A tryptophan, the only one in this bacterial chemotaxis protein sequence, sits in a helical site alongside a phenylalanine, an isoleucine and several arginines. The binder designed against it was a helical miniprotein of 65 residues.

Target: MTTLRSSISDTVNDINKLLIRTRDPEHEKRLRRLRRIYFALWEEVIRQEIASNTHEFKEAIEALEEADAAVEAAKQDMENIVKAINKSVSAAKAVDKVVKLGIDLIA

Starting binder: EPTLKDRILIYLSGFSSEEFEENAYEVIEEFVEESFGDLLSDDEREEMVENLYVTMSDEWKALIQ

A model of the two together, with the target as the first chain:
Amino acid sequence: MTTLRSSISDTVNDINKLLIRTRDPEHEKRLRRLRRIYFALWEEVIRQEIASNTHEFKEAIEALEEADAAVEAAKQDMENIVKAINKSVSAAKAVDKVVKLGIDLIA
Amino acid sequence: EPTLKDRILIYLSGFSSEEFEENAYEVIEEFVEESFGDLLSDDEREEMVENLYVTMSDEWKALIQ
Repeated sequence: MTTLRSSISDTVNDINKLLIRTRDPEHEKRLRRLRRIYFALWEEVIRQEIASNTHEFKEAIEALEEADAAVEAAKQDMENIVKAINKSVSAAKAVDKVVKLGIDLIA
Repeated sequence: EPTLKDRILIYLSGFSSEEFEENAYEVIEEFVEESFGDLLSDDEREEMVENLYVTMSDEWKALIQ
């Protein structure tokens, strides 16, 4: 069973793996900002004790799963890194709709 | 309002390289336990600590040069 907590954790792990491989400073900057955002979201999901079984959580989990798939493709072919970053931004927005931190996300 | 990650980085910013290598993992474990306690299962706690350690290793090195 995929939970919101575990999906965020997977995305943080994925971002760290992309940071090891990226050589482009602009992609690195975006990934480091996303990592910081994802840790803030992860902390808030835990503090709110958010369960995985609501309609709101399902959309966020699906967005995170799409981001993880895009990161996996980028690990195989770094031409996909922009798609992976964009999907990760979209997933962070979906999680923020759940936790309502109002994090300033760069599109 | 600093996040857990930011609080840990601030604390570790005062460490030497030897102190970081010897102690950072335990420091991170303590911060996670203090912040979340029983809100995480053992597996969830271990996963968060590991991700924080990788992140701190990267960010701490950039911070202290």

All structures and binding effects here are model predictions, and none is an experimental finding.

At the start, binder helix 3 ran past target F39 and W42, with its acidic residues paired to target R5, R32 and R35. Helix 2 met target I46, and helix 1 reached target R36 and E43. Mutations refer to the binder, and each variant was built on and compared with the template, the best design at that point.

## Variant 1: L52R

Taken on its own, L52R was predicted to disfavor binding strongly. L52, in helix 3, had rested against target F39, and with arginine there the binder had no reliable placement. A charged group was probably a poor partner for the aromatic ring.

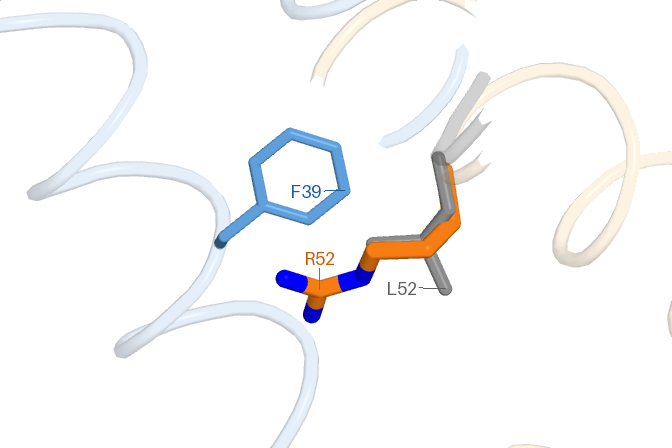
L52R laid onto the template's pose near target F39, with the old side chain gray, the new one orange and target residues blue. Here and below, any dashes link polar atoms that lie close in one sampled model; the text follows the consensus of the predictions, so the two can differ.

## Variant 2: E44Q

E44Q was computed to be strongly affinity-reducing. E44, in helix 3, had formed a salt bridge with target R5, and the variant's binding mode was uncertain. Glutamine keeps nearly the same shape, so the negative charge was probably what mattered.

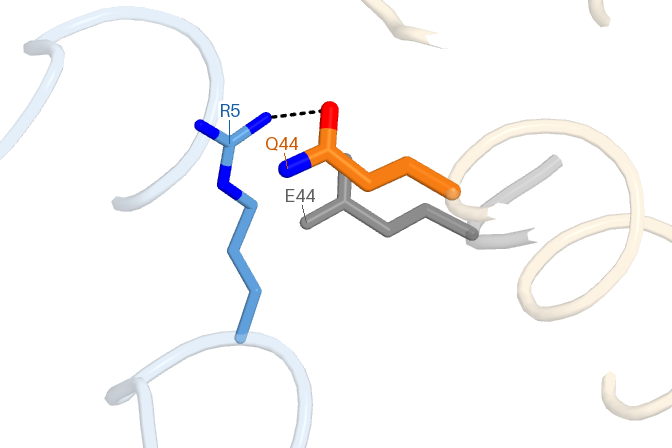
E44Q with target R5.

## Variant 3: F36N+L39I+M48L+D58N

F36N+L39I+M48L+D58N rendered the binder much less potent in the prediction, and no dependable complex emerged. Binder F36, L39 and M48 had all touched target I46, while D58 had paired with target R32 and R35. Hydrophobic contact and charge were altered together, so no single mutation could be blamed.

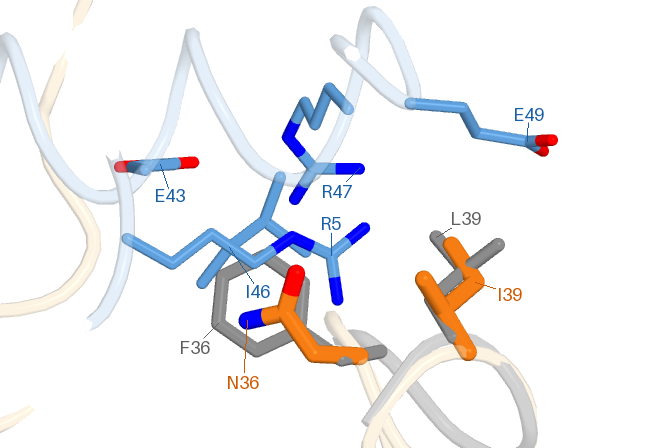
L39I and F36N laid onto the template's pose, with target R5, E43, I46, R47 and E49.

## Variant 4: L52H

The predicted effect of L52H was much weaker binding. Leucine's contact with target F39 gave way to an unresolved pose. Histidine is polar and rigid, and like arginine it probably could not replace a nonpolar side chain here.

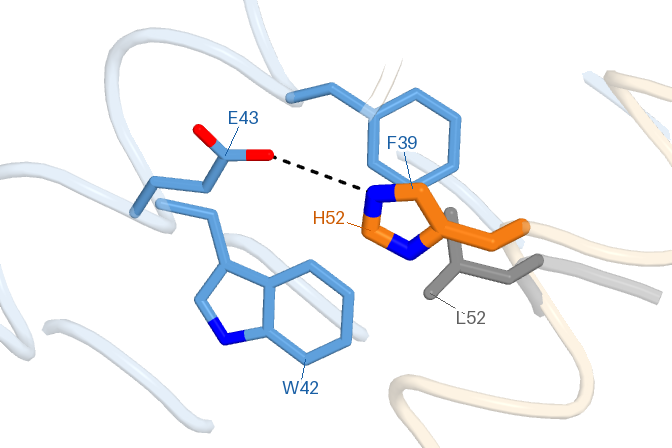
L52H with target F39, W42 and E43.

## Variant 5: S35D

In the presence of S35D, modelled binding was greatly enhanced, and this variant became the template. S35, in helix 2, had only grazed target R47, and the aspartate made no persistent contact. Elsewhere, binder L4 settled against target E43, K5 gained a backbone hydrogen bond to it, and D58 lay against target R35. Attraction to R47 may have helped, but the contacts at the mutated position did not explain the gain.

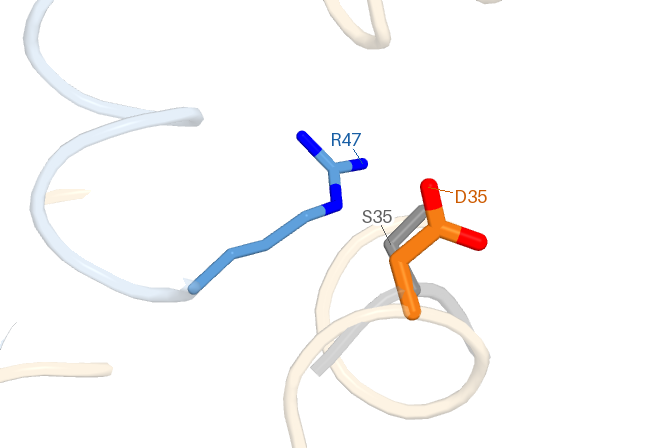
S35D with target R47.

## Variant 6: M48Q

For the modelled complex, M48Q was a strongly affinity-reducing change. M48, in helix 3, had nestled against target W42 and I46, whereas the glutamine variant could not be placed with confidence. The side chains are similar in length, which suggested that this patch needed methionine's nonpolar character.

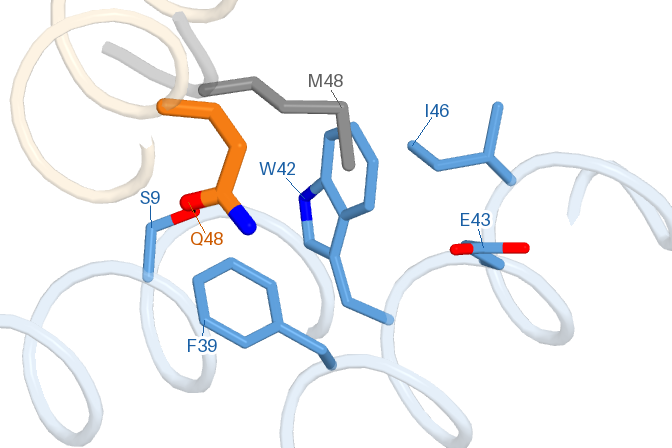
M48Q with target S9, F39, W42, E43 and I46.

## Variant 7: E1S+Y11V+E46K+T55A

Taken together, E1S+Y11V+E46K+T55A were predicted to disfavor binding heavily. Only binder position 55 touched the target consistently, and alanine there kept target R35 and F39 but gave up the hydrogen bond to N16. Binder N51 gained hydrogen bonds to target N13 and N16 while leaving W42. Binder M48 lost target I46, and K5 lost its bond to target E43. The cause was not isolated and could have lain outside the interface.

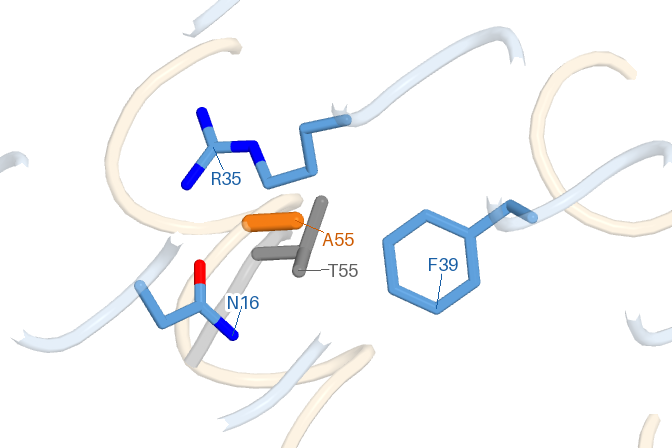
T55A with target N16, R35 and F39.

## Variant 8: L4F

L4F was computed to be sharply affinity-reducing. L4, in helix 1, had touched target E43 and hydrogen-bonded to it through the backbone. With phenylalanine the pose became unreliable, perhaps because the ring fitted this spot less well.

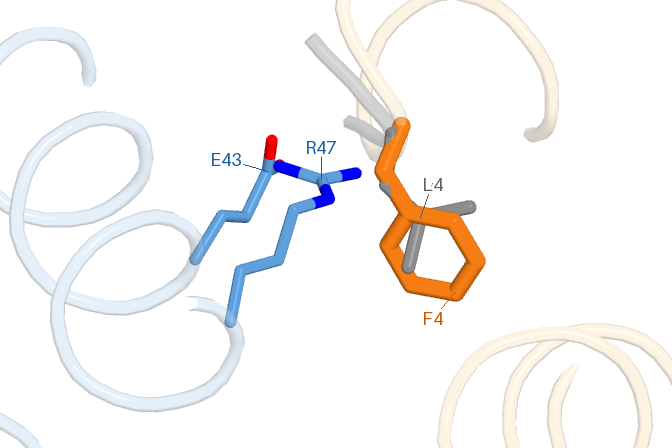
L4F with target E43 and R47.

## Variant 9: K5R+M48Y+T55V+E59R

K5R+M48Y+T55V+E59R made the binder far less potent in the model, with no trustworthy pose. Binder K5 had been close to target R36, and E59 had paired with target R35, so both new arginines risked repulsion. M48Y added bulk by target W42, and T55V removed the hydroxyl that had bonded to target N16. Any of these could have contributed.

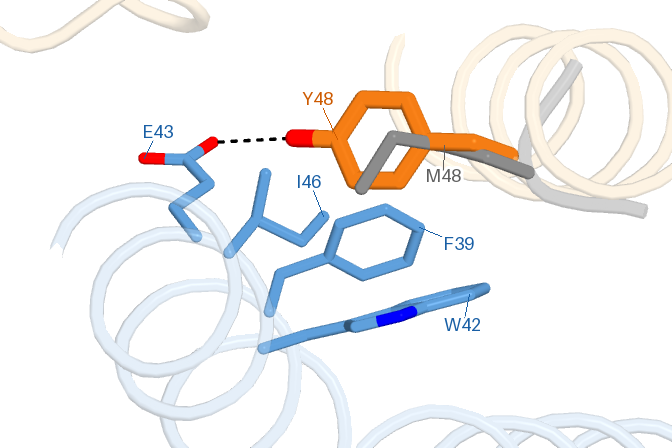
M48Y with target F39, W42, E43 and I46.

## Variant 10: L4F+K5S+E47Q+N51D

The expected effect of L4F+K5S+E47Q+N51D was far weaker binding. Binder F4 kept the contacts with target E43 this time, but S5 only brushed target F39, losing R36 and E43. Binder Q47 remained marginal, and D51 held target V12 while losing S9, N13 and W42. Contacts also faded at target R35, A40 and R47. L4F had already been costly alone, so the other mutations' share was unclear.

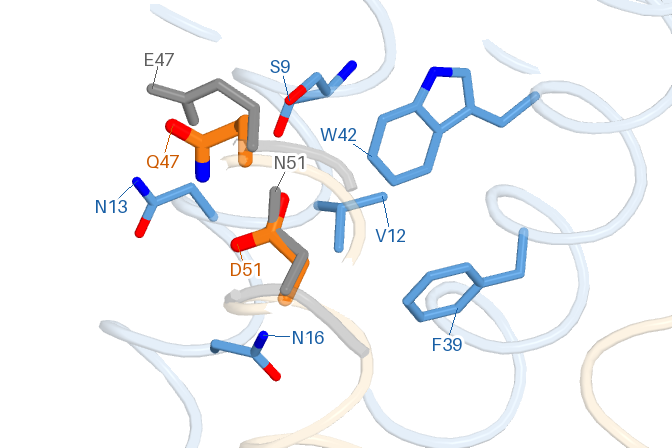
N51D and E47Q with target S9, V12, N13, N16, F39 and W42.

## Variant 11: L4W

With L4W, predicted binding was greatly diminished. Leucine's contacts with target E43 were replaced by an uncertain placement. Together with L4F, this suggested that aromatic bulk suited the position poorly.

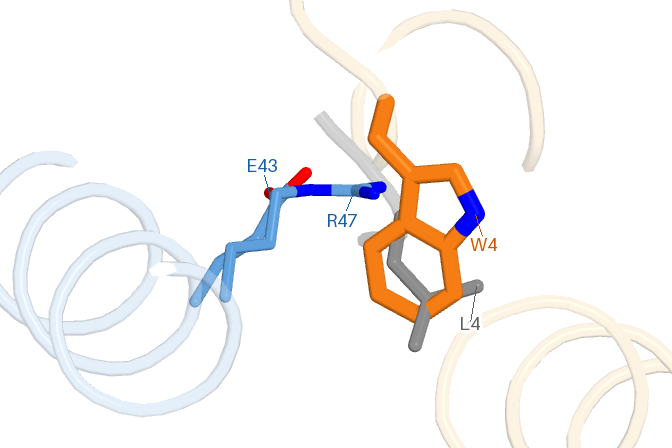
L4W with target E43 and R47.

## Variant 12: L4S+K5N+L40R+E44A

L4S+K5N+L40R+E44A was modelled as a strongly affinity-reducing change, and it yielded no credible complex. It shortened the helix 1 side chains facing target F39 and E43, charged a loop residue that had touched target I46, and removed the salt bridge to target R5. The last echoed E44Q, although the effects could not be separated.

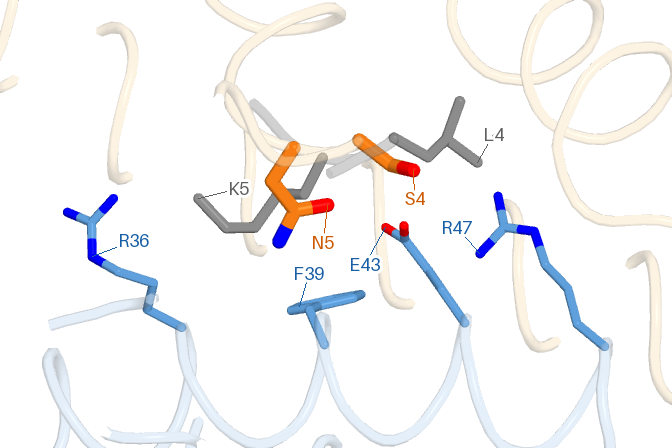
K5N and L4S laid onto the template's pose, with target R36, F39, E43 and R47.

## Variant 13: T3S+E21D+T55S+D58S

As a group, T3S+E21D+T55S+D58S were predicted to disfavor binding severely, leaving the pose in doubt. Binder T3 had touched target A40, T55 had met target N16, R35 and F39, and D58 had bridged target R32 and R35. Binder E21 had no regular contact. Every side chain became smaller, but which loss mattered was unresolved.

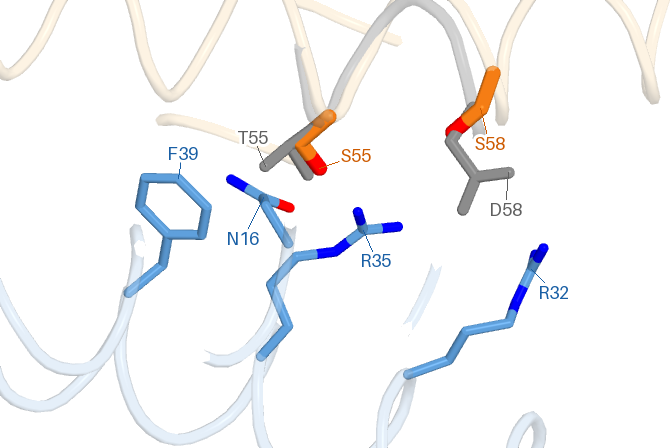
T55S and D58S with target N16, R32, R35 and F39.

## Variant 14: K5Y

K5Y was computed to be affinity-enhancing and became the template. Tyrosine kept the lysine's contacts with target R36 and F39 and its backbone bond to E43, without putting a positive charge beside R36. Relief of repulsion, combined with a broad ring for packing, plausibly explained the gain. Binder N51 traded target N13 for F39, E59 gained a salt bridge to target R32, and T3 left target A40.

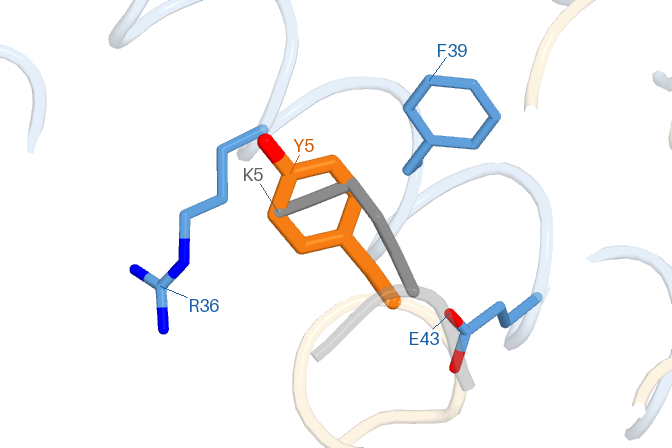
K5Y with target R36, F39 and E43.

## Variant 15: L52K

L52K left the binder much less potent by prediction. The contact with target F39 again gave way to an ill-defined pose. Like arginine and histidine, lysine probably brought too much polarity to this position.

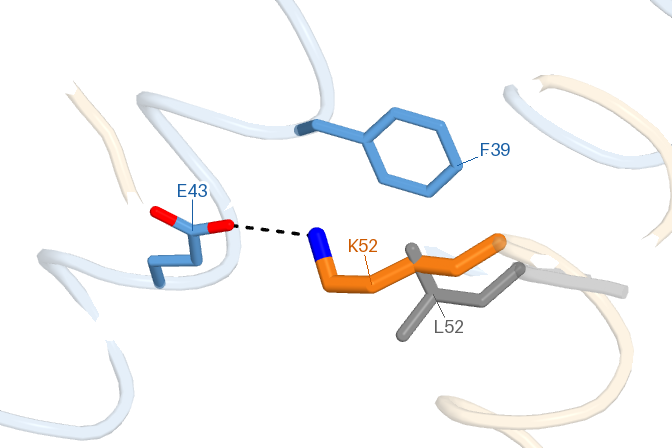
L52K with target F39 and E43.

## Variant 16: G14K+N51L+T55S+D58S

Under G14K+N51L+T55S+D58S, binding was expected to be neither stronger nor weaker, and the template stayed. Binder K14 made no lasting contact. Binder L51 lay against target S9, V12, N13 and W42, giving up the hydrogen bond to S9 and the contact with F39. Binder S55 kept threonine's contacts, and S58 replaced the salt bridges with a hydrogen bond to target R35. The serine pair from variant 13 was thus tolerable in this setting.

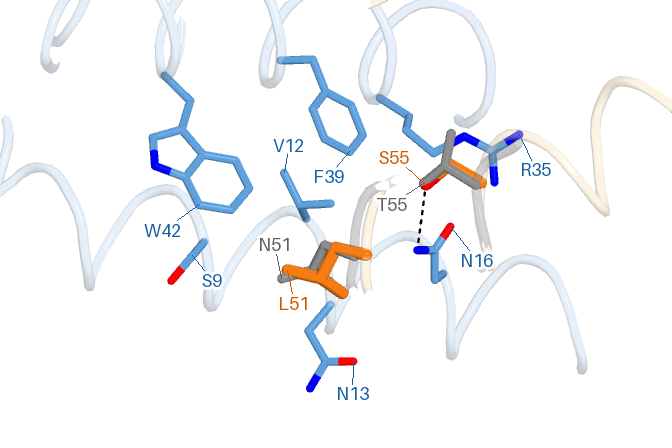
N51L and T55S with target S9, V12, N13, N16, R35, F39 and W42.

## Variant 17: L39Q+E47G+T55A+D58Q

In the presence of L39Q+E47G+T55A+D58Q, predicted binding was enhanced, and all four mutations entered the template. Binder Q39, in helix 2, lost target E49 but kept R5 and I46, adding a hydrogen bond to the I46 backbone. E47G gave up a hydrogen bond to target S9 but removed a negative charge near target D10. Binder Q58 traded the salt bridges for a hydrogen bond to target R35.

As in variant 7, binder A55 lost its bond to target N16 while N51 bonded to target N13 and N16, here releasing S9. The smaller alanine may have made room for that shift, but no mutation could be credited individually.

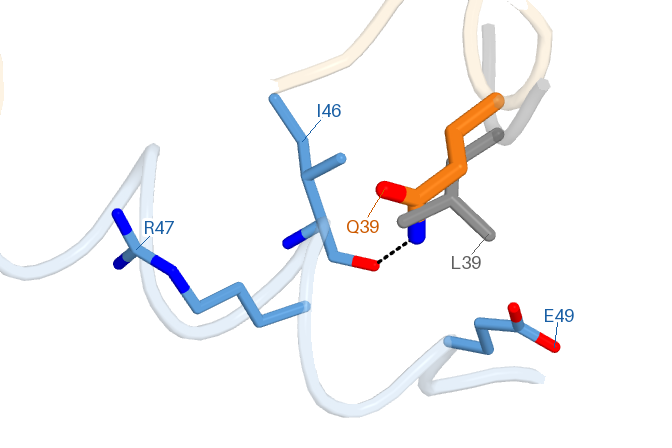
L39Q with target I46, R47 and E49.

## Variant 18: N51L

For the modelled complex, N51L was an affinity-neutral change and was not kept. Asparagine had hydrogen-bonded to target N13 and N16 and touched V12 and F39, whereas leucine lay against target S9, V12, N13 and W42. Nonpolar contact apparently made up for the lost hydrogen bonds.

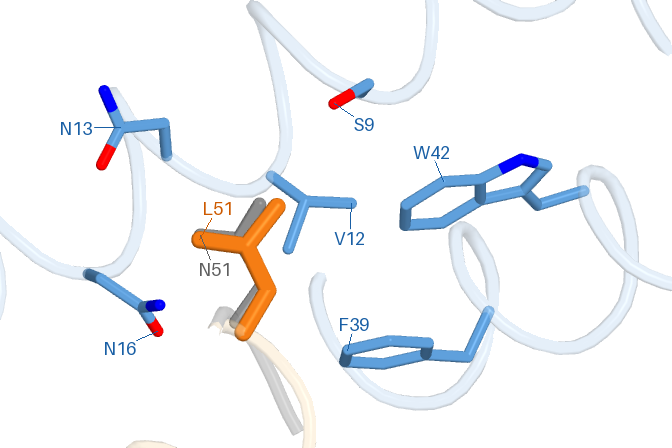
N51L with target S9, V12, N13, N16, F39 and W42.

## What the target wants

The best design was variant 17, which carried K5Y+S35D+L39Q+E47G+T55A+D58Q. It had a confidently modelled interface and was predicted to bind far better than the starting binder.

Final binder: EPTLYDRILIYLSGFSSEEFEENAYEVIEEFVEEDFGDQLSDDEREGMVENLYVAMSQEWKALIQ

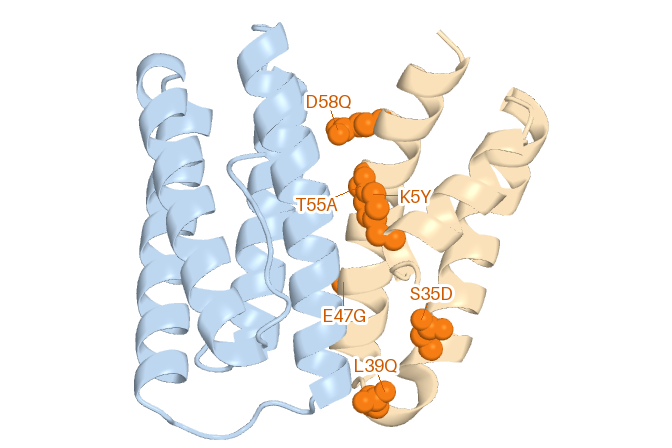
The final complex, with the target pale blue, the binder pale orange and side chains that differ from the start as orange spheres.

The predictions favored a nonpolar center, with binder L52 against target F39 and M48 against target W42 and I46. Binder F36 and L40 also covered target I46, though neither was tested alone. In helix 1, they favored leucine at position 4 and tyrosine at position 5, beside target E43 and R36.

Around that center, they favored acidic partners for the target's arginines. Binder E44 paired with target R5, and in the final model binder D35 paired with target R47, D6 with target R36, and E59 with target R32 and R35. Binder position 51 accepted asparagine or leucine, and position 58 could do without its charge in some combinations. Binder Q39, G47, A55 and Q58 were supported only as a set.

The predictions argued against polar or charged replacements for binder M48 and L52, aromatic rings at position 4, neutralizing E44, and leaving a positive charge beside target R36.